The target is a phosphinothricin acetyltransferase from Phycisphaerae: MRIRLMQREDCGPVADVLNHAISTGIAHFGTVMTNEDEVRADWEATRAVYPWLVAGSDDDSFIGFAKASAWKSRKAYAWTVESGIYLVEGAQGKGVGSALYESLFTALRAQGYRVVLAGVSVPNPASERLHETLGMRRVGDIAPAGYKHGQWVDVRIYQKLLSPCDGTDIPMPIRDVQSTWDELEAKKQVNT

The starting binder is: MTEEEIEIIVEILEDKIDPLMFQLKYGDLSDEEYREIKKRLNKVEELYAKFRLELYKRWLANQ

Co-folded model of the target and the binder:
């Protein structure tokens, strides 16, 4: 399994996994299908400052992705991101989610981000365990949060602190994704 | 362009993003209206990223 930055060729598979979540479950609150062009436009607009990571199998088959996005656009929130993670059917329970999120958090920390928020539709024991095992703290439930597929859905909010946030610490401006990723990849080669 | 001018541009772009996101989330939009607002949001987001990264470059040069 290999974790890498998303490329243009991944936009189709990303749209497919998002559409599967939209049409078949409660994990994604969207009810309107997306397409490759919309994914590409969102990716191109945000990829310079928000990482989009893809997990590929040993034969380079797409098995999932994770990304960060703005939680809120106001300056005070510039160091807080929202995370999302989606795996193809059958990829669950194989450590793919943990690998994607660990790589995402490592990149986000190196860029200067401080806080990650993730909303999980509950009950979802696999996703709840994933977030908790990664050291994320449950900060609250929105119960109910929405209505989909004939049922009311609760959302649990998890928080990851990427680095300390005390009142004397002045956060750096956010570093670009590509330079950060290249530096992290170079460090892996040296440390092994 | 001065660092202060870049900071002002970043603030202006931040102020543009919130209303566009609100319209997409809560607006009573036709499919065509949704696509047009989404396209505008994506363009504003791209500019926002560009100027945020310019602030990083200047911060780095002053370390």
């Amino acid at each position: 399994m290999r974790i890498r930055l998303m490329q243009r060729e991944d936009c189709g598979p990303v749209a497919d996994v998002l559409n599967h979540a939209i049409s078949t479950g409660i994990a994604h609150f969207g009810t309107v299908m997306t397409n490759e062009d919309e994914v590409r436009a969102d990716w191109e607009a945000t990829r310079a400052v928000y990482p989009w990571l893809v997990a590929g199998s040993d034969d380079d088959s797409f098995i999932g992705f994770a990304k960060a996005s703005a939680w809120k656009s106001r300056k005070a929130y510039a160091w807080t991101v929202e995370s999302g993670i989606y795996l193809v059917e059958g990829a669950q329970g194989k450590g793919v989610g943990s690998a994607l999120y660990e790589s995402l958090f490592t990149a986000l920390r190196a860029q200067g981000y401080r806080v990650v928020l993730a909303g999980v539709s509950v009950p979802n024991p696999a996703s709840e365990r994933l977030h908790e095992t990664l050291g994320m703290r449950r900060v609250g439930d929105i119960a109910p949060a929405g209505y989909k597929h004939g049922q009311w859905v609760d959302v649990r909010i998890y928080q990851k602190l990427l680095s300390p946030c005390d009142g004397t610490d002045i956060p750096m401006p956010i570093r670009d994704v590509q330079s950060t990723w290249d530096e992290l990849e170079a460090k892996k080669q040296v440390n092994t | 362009m001065t660092e202060e001018e870049i900071e002002i541009i970043v603030e202006i772009l931040e102020d543009k993003i919130d209303p566009l996101m609100f319209q997409l989330k809560y607006g009573d939009l036709s499919d065509e209206e949704y696509r047009e607002i989404k396209k505008r949001l994506n363009k504003v987001e791209e500019l926002y990223a560009k100027f945020r990264l310019e602030l990083y470059k200047r911060w780095l040069a002053n370390q």

The binder lays two helices against the enzyme. The first meets the target loop bearing Ser73, Arg74 and Lys75. The second runs along the target helix bearing Asp42 and Ala45, past Val49, to the loop from Met172 to Asp176. All structures and binding effects here are computed and await experimental confirmation.

The first candidate, E14K+R52K, replaces Glu14, which rests on target Ser73 and Lys75, and Arg52, which hydrogen-bonds to target Tyr50 and the Ala78 backbone. The pair is likely to be very detrimental to binding. No reliable bound arrangement emerges, and neither substitution can be blamed individually.

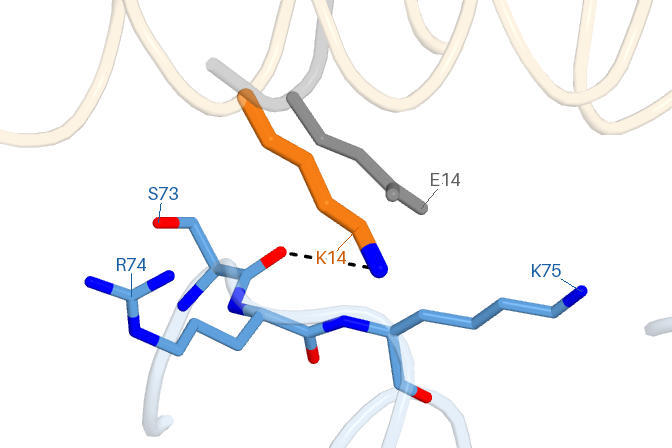
E14K beside target Ser73, Arg74 and Lys75, with the old side chain gray, the new one orange and target residues blue. The close-ups each come from a single predicted structure, whose polar contacts are dashed; some don't hold up in repeat predictions, and the text doesn't count them.

E14N+E46Y changes the same Glu14, along with Glu46, which grazes target Ala45. Predicted binding is enhanced, and this becomes the working design. Asn14 hydrogen-bonds to the target's Ser73 backbone, while Tyr46 only brushes target Glu44 and Ala45. The new bond may help, though the two effects cannot be separated.

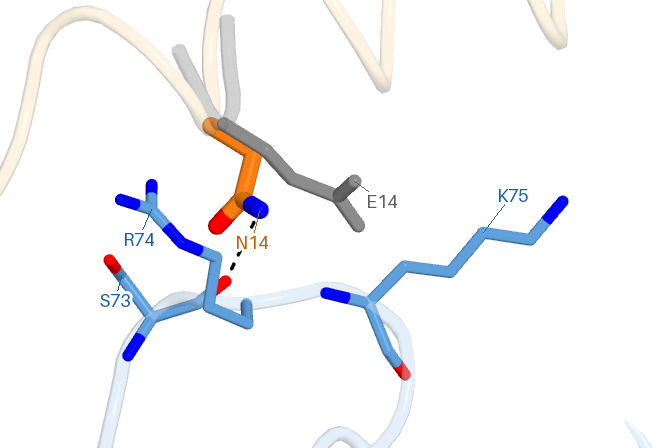
E14N with target Ser73, Arg74 and Lys75.

N14L+I17Q+D18E+L53I alters three residues touching target Ser73, plus Leu53, which lies against target Val49 and Asp176. If tested, it should come out ahead, so it is carried forward. Leu14 packs against target Ser73 and Lys75, Gln17 skims Ser73, Glu18 bonds to it through backbone, and Ile53 also reaches target Ala48. Binder Glu11 and Arg35 gain salt bridges to target Lys75 and Glu38, respectively. The benefit may be spread across these changes.

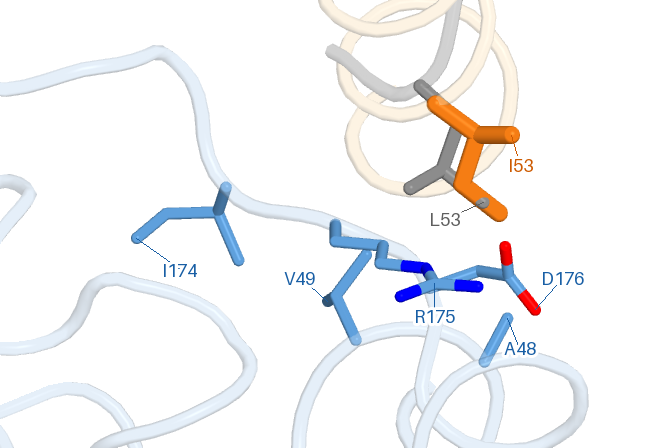
L53I among target Ala48, Val49 and Asp176.

L55Q replaces a leucine lying against target Pro173. It is likely neutral for binding and is not kept. Gln55 scarcely reaches the proline, suggesting that this contact contributes little.

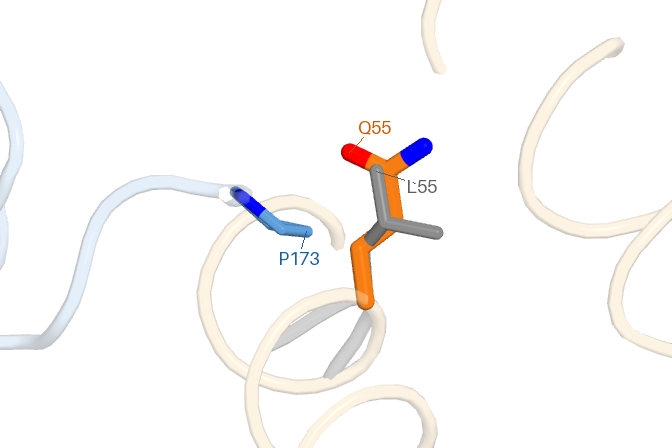
L55Q beside target Pro173.

N42H replaces an asparagine that hydrogen-bonds to target Asp42 and touches Ala41 and Ala45. Modelled binding is reduced. His42 keeps these contacts, but binder Arg35 loses its salt bridge and Glu18 its bond to target Ser73. The bulkier ring may subtly change how the binder sits.

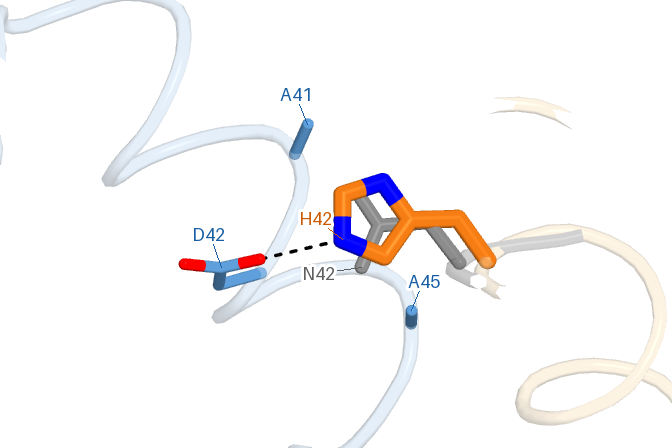
N42H with target Ala41, Asp42 and Ala45.

L47V shortens a residue with no lasting target contact. It should outperform the working design, and takes its place. Val47 also stays clear of the target, yet binder Leu14 and Gln17 gain hydrogen bonds to target Ser73, and Glu18 meets Arg74 while losing its Ser73 bond. Binder Glu11 lets go of target Lys75. Any effect is presumably indirect, perhaps through packing between the binder's helices.

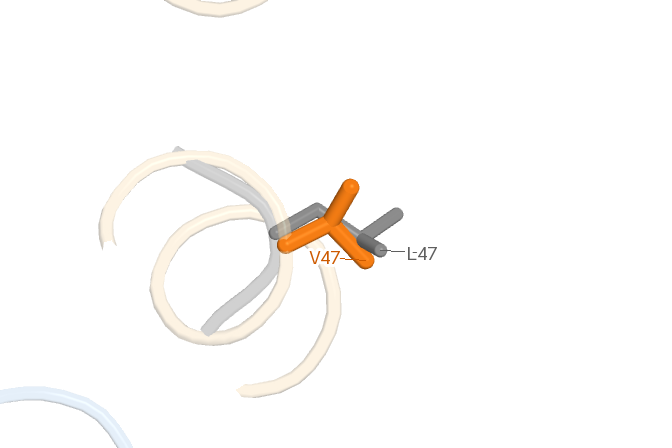
L47V, with no target residue close enough to draw.

A49V+R52F enlarges Ala49, which touches target Val49, and replaces Arg52, which now packs against target Val49 and Ile174 alongside its hydrogen bonds. The pair is likely to be strongly detrimental, and yields no dependable model of the complex. Crowding or the loss of a polar side chain could be responsible.

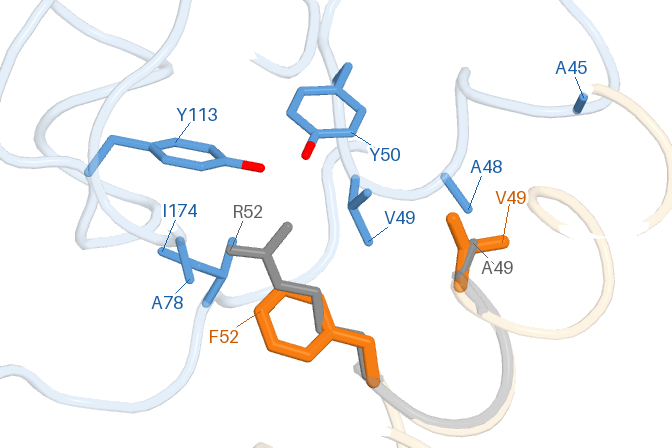
A49V+R52F near target Val49, Tyr50, Ala78 and Ile174.

E45K+L55R changes Glu45, which touches target Ala45 and Thr46 near the like-charged Asp42, and Leu55 on target Pro173. Predicted binding is essentially unaltered, and the working design stands. Lys45 makes only glancing contact, while Arg55 still lies against the proline. Removing the apparent repulsion brings no net gain in this pairing.

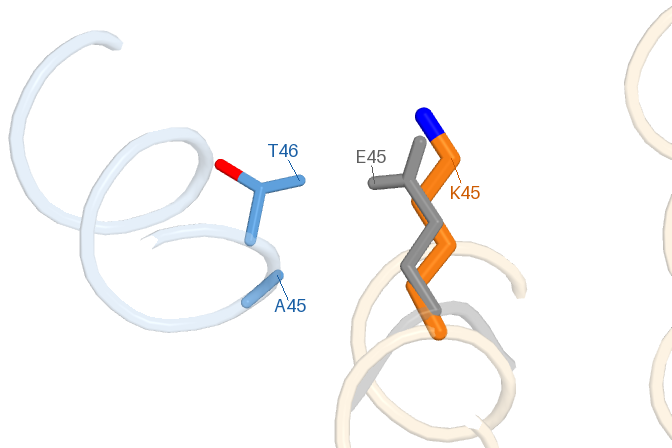
E45K beside target Ala45 and Thr46.

R52S+I53F replaces Arg52, with its packing and hydrogen bonds, and Ile53, which now touches target Asp176. If tested, it should fall far behind. Phe53 keeps the Asp176 contact, but Ser52 loses the hydrogen bonds and hardly reaches target Ile174. Serine is probably too short, although the phenylalanine may share responsibility.

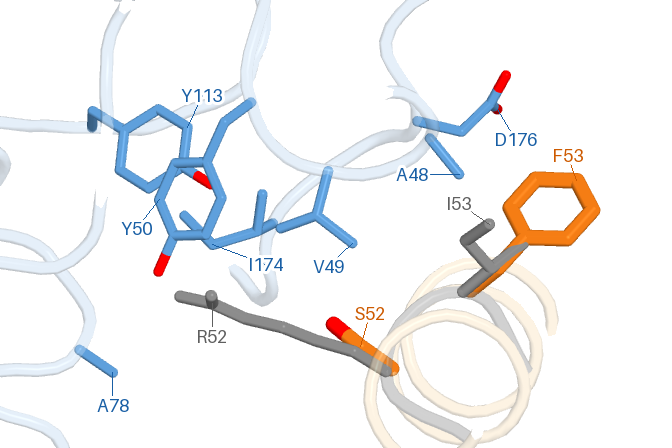
R52S+I53F near target Val49, Tyr50, Ile174 and Asp176.

R52Q changes that arginine alone, between target Val49, Tyr50, Ala78 and Ile174. It is likely beneficial for binding and is adopted. Gln52 preserves the packing against target Val49 and Ile174 and trades the old hydrogen bonds for one to the Ile174 backbone. Binder Glu7 also pairs with target Lys75. Glutamine seems long enough to fill the space while offering a neutral amide to the backbone.

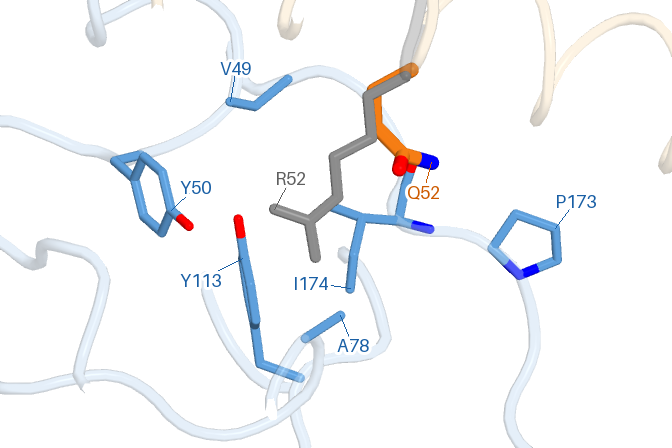
R52Q among target Val49, Tyr50, Ala78 and Ile174.

L14E restores the original glutamate in place of a leucine that packs against target Ser73 and Lys75 and bonds to Ser73 through backbone. Computed binding is sharply reduced. Glu14 retains these contacts, so they do not explain the drop, but binder Glu7 loses its salt bridge and Gln52 its hydrogen bond. Another acid among binder Glu11, Asp15 and Glu18 may be costly, even near a target lysine.

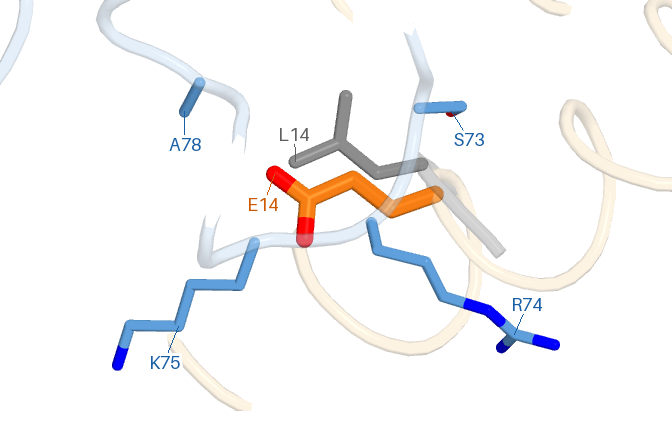
L14E against target Ser73, Arg74 and Lys75.

M21L+W59N replaces Met21, which touches target Ala70, and Trp59, which covers target Met172 and Pro173. It should trail the working design. Leu21 only grazes target Ala70 and Ser73, and Asn59 keeps just Pro173. Lost nonpolar packing plausibly outweighs new bonds from binder Lys25 to target Trp71 and Glu82.

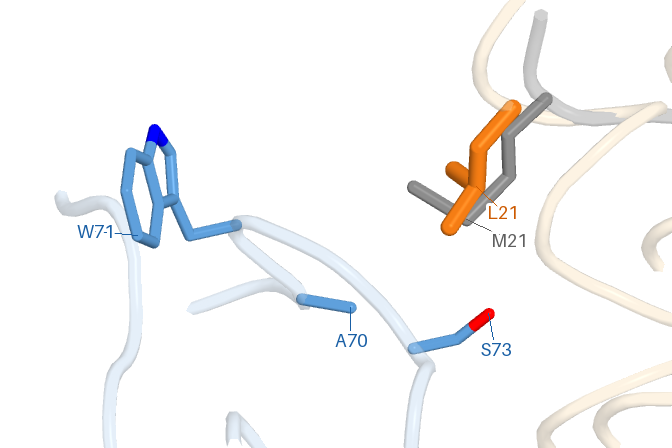
M21L near target Ala70, Trp71 and Ser73.

Q17T+N42K+A49F+I53R changes residues that touch, respectively, target Ser73, Asp42, Val49 and Asp176. The set is likely to be highly detrimental. The binder shifts position: Phe49 spreads over target Ala48, Val49, Arg175 and Asp176, while the other three make no sustained contact. The large ring may displace the helix, but it is not tried alone.

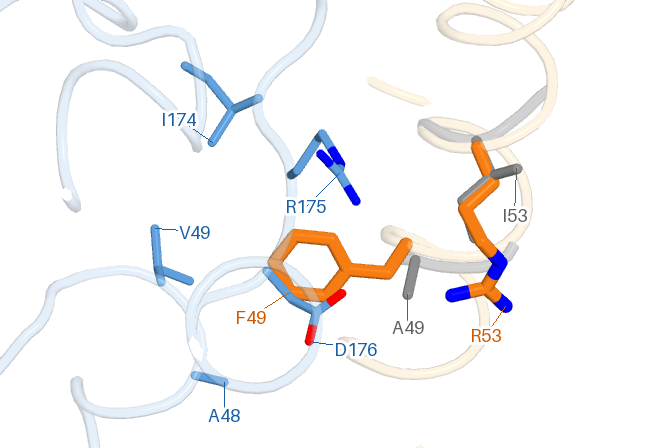
A49F+I53R near target Val49, Arg175 and Asp176, with the old binder laid onto the new pose.

L55H again replaces the leucine on target Pro173. Predicted binding is about unchanged, and leucine stays. His55 holds the same contact, consistent with a position that tolerates varied side chains.

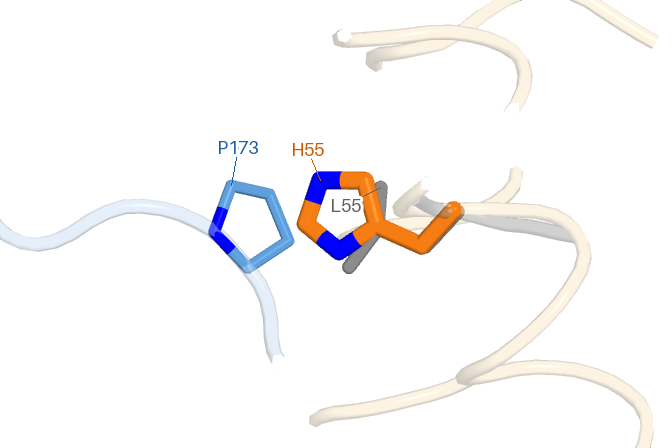
L55H beside target Pro173.

R35E+K38L+E45R+L55H replaces Arg35 and Lys38, salt-bridged to target Glu38 and Asp42 respectively, along with Glu45 near that aspartate and Leu55 on target Pro173. If tested, it should come out behind. Arg45 pairs with target Asp42 and His55 stays on the proline, but Glu35 and Leu38 disengage, and binder Asn42 loses its hydrogen bond. Since L55H alone is neutral, disruption along the acidic helix is the likelier cause.

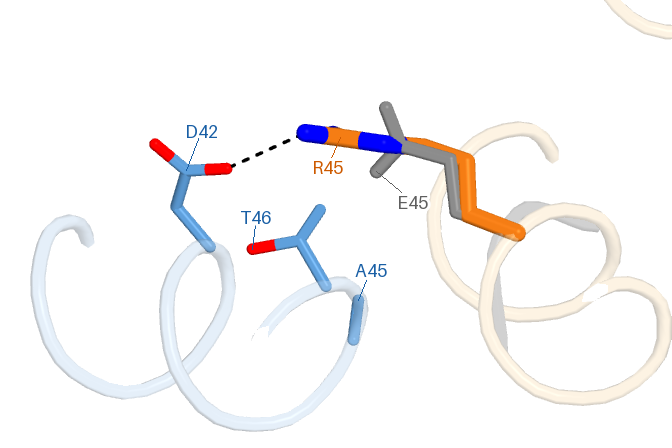
E45R with target Asp42, Ala45 and Thr46.

W59L shrinks the tryptophan spanning target Met172 and Pro173. It is likely to be severely detrimental to binding. Leu59, like Asn59, retains only the proline, suggesting that a broad side chain is needed to cover both.

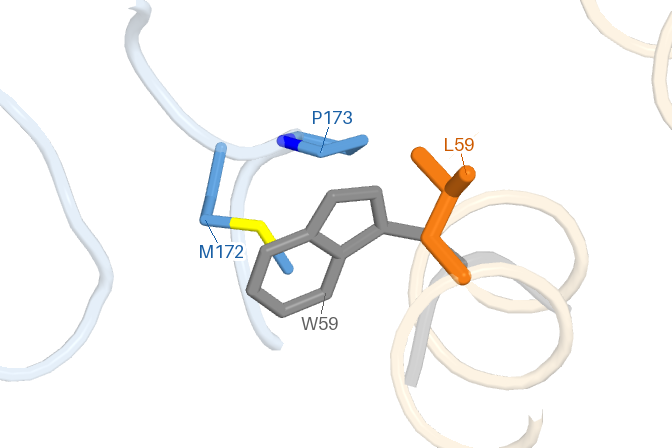
W59L beside target Met172 and Pro173.

The best design is therefore the one reached with R52Q. It carries E14L+I17Q+D18E+E46Y+L47V+R52Q+L53I and is predicted to bind far better than the start, with a confidently modelled interface: MTEEEIEIIVEILLDKQEPLMFQLKYGDLSDEEYREIKKRLNKVEYVYAKFQIELYKRWLANQ

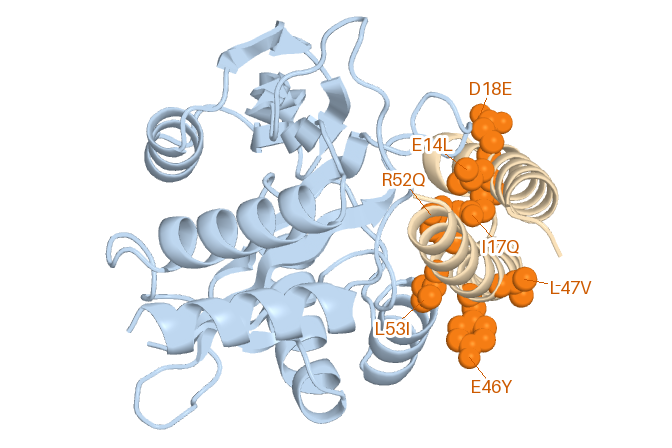
The final complex, with the target pale blue, the binder pale orange and side chains that differ from the start as orange spheres.

Against the target's Ser73 to Lys75 loop, the predictions favor an uncharged residue at binder position 14, leucine in the best design, with acids at 7, 11, 15 and 18 meeting the target's basic side chains. Along the acidic target helix, they favor keeping binder Arg35 and Lys38, with asparagine rather than histidine at 42. Toward target Val49 and the Met172 to Asp176 loop, they favor glutamine at 52 for packing and a backbone hydrogen bond, and a broad tryptophan at 59. Binder Tyr56 also packs here but is never varied. Position 55 is permissive, and valine is preferred to leucine at 47, away from the interface.

The predictions argue against glutamate at 14 and a smaller residue at 59. They also disfavor enlarging Ala49 or placing lysine, serine or phenylalanine at 52, though those warnings rest only on combined substitutions.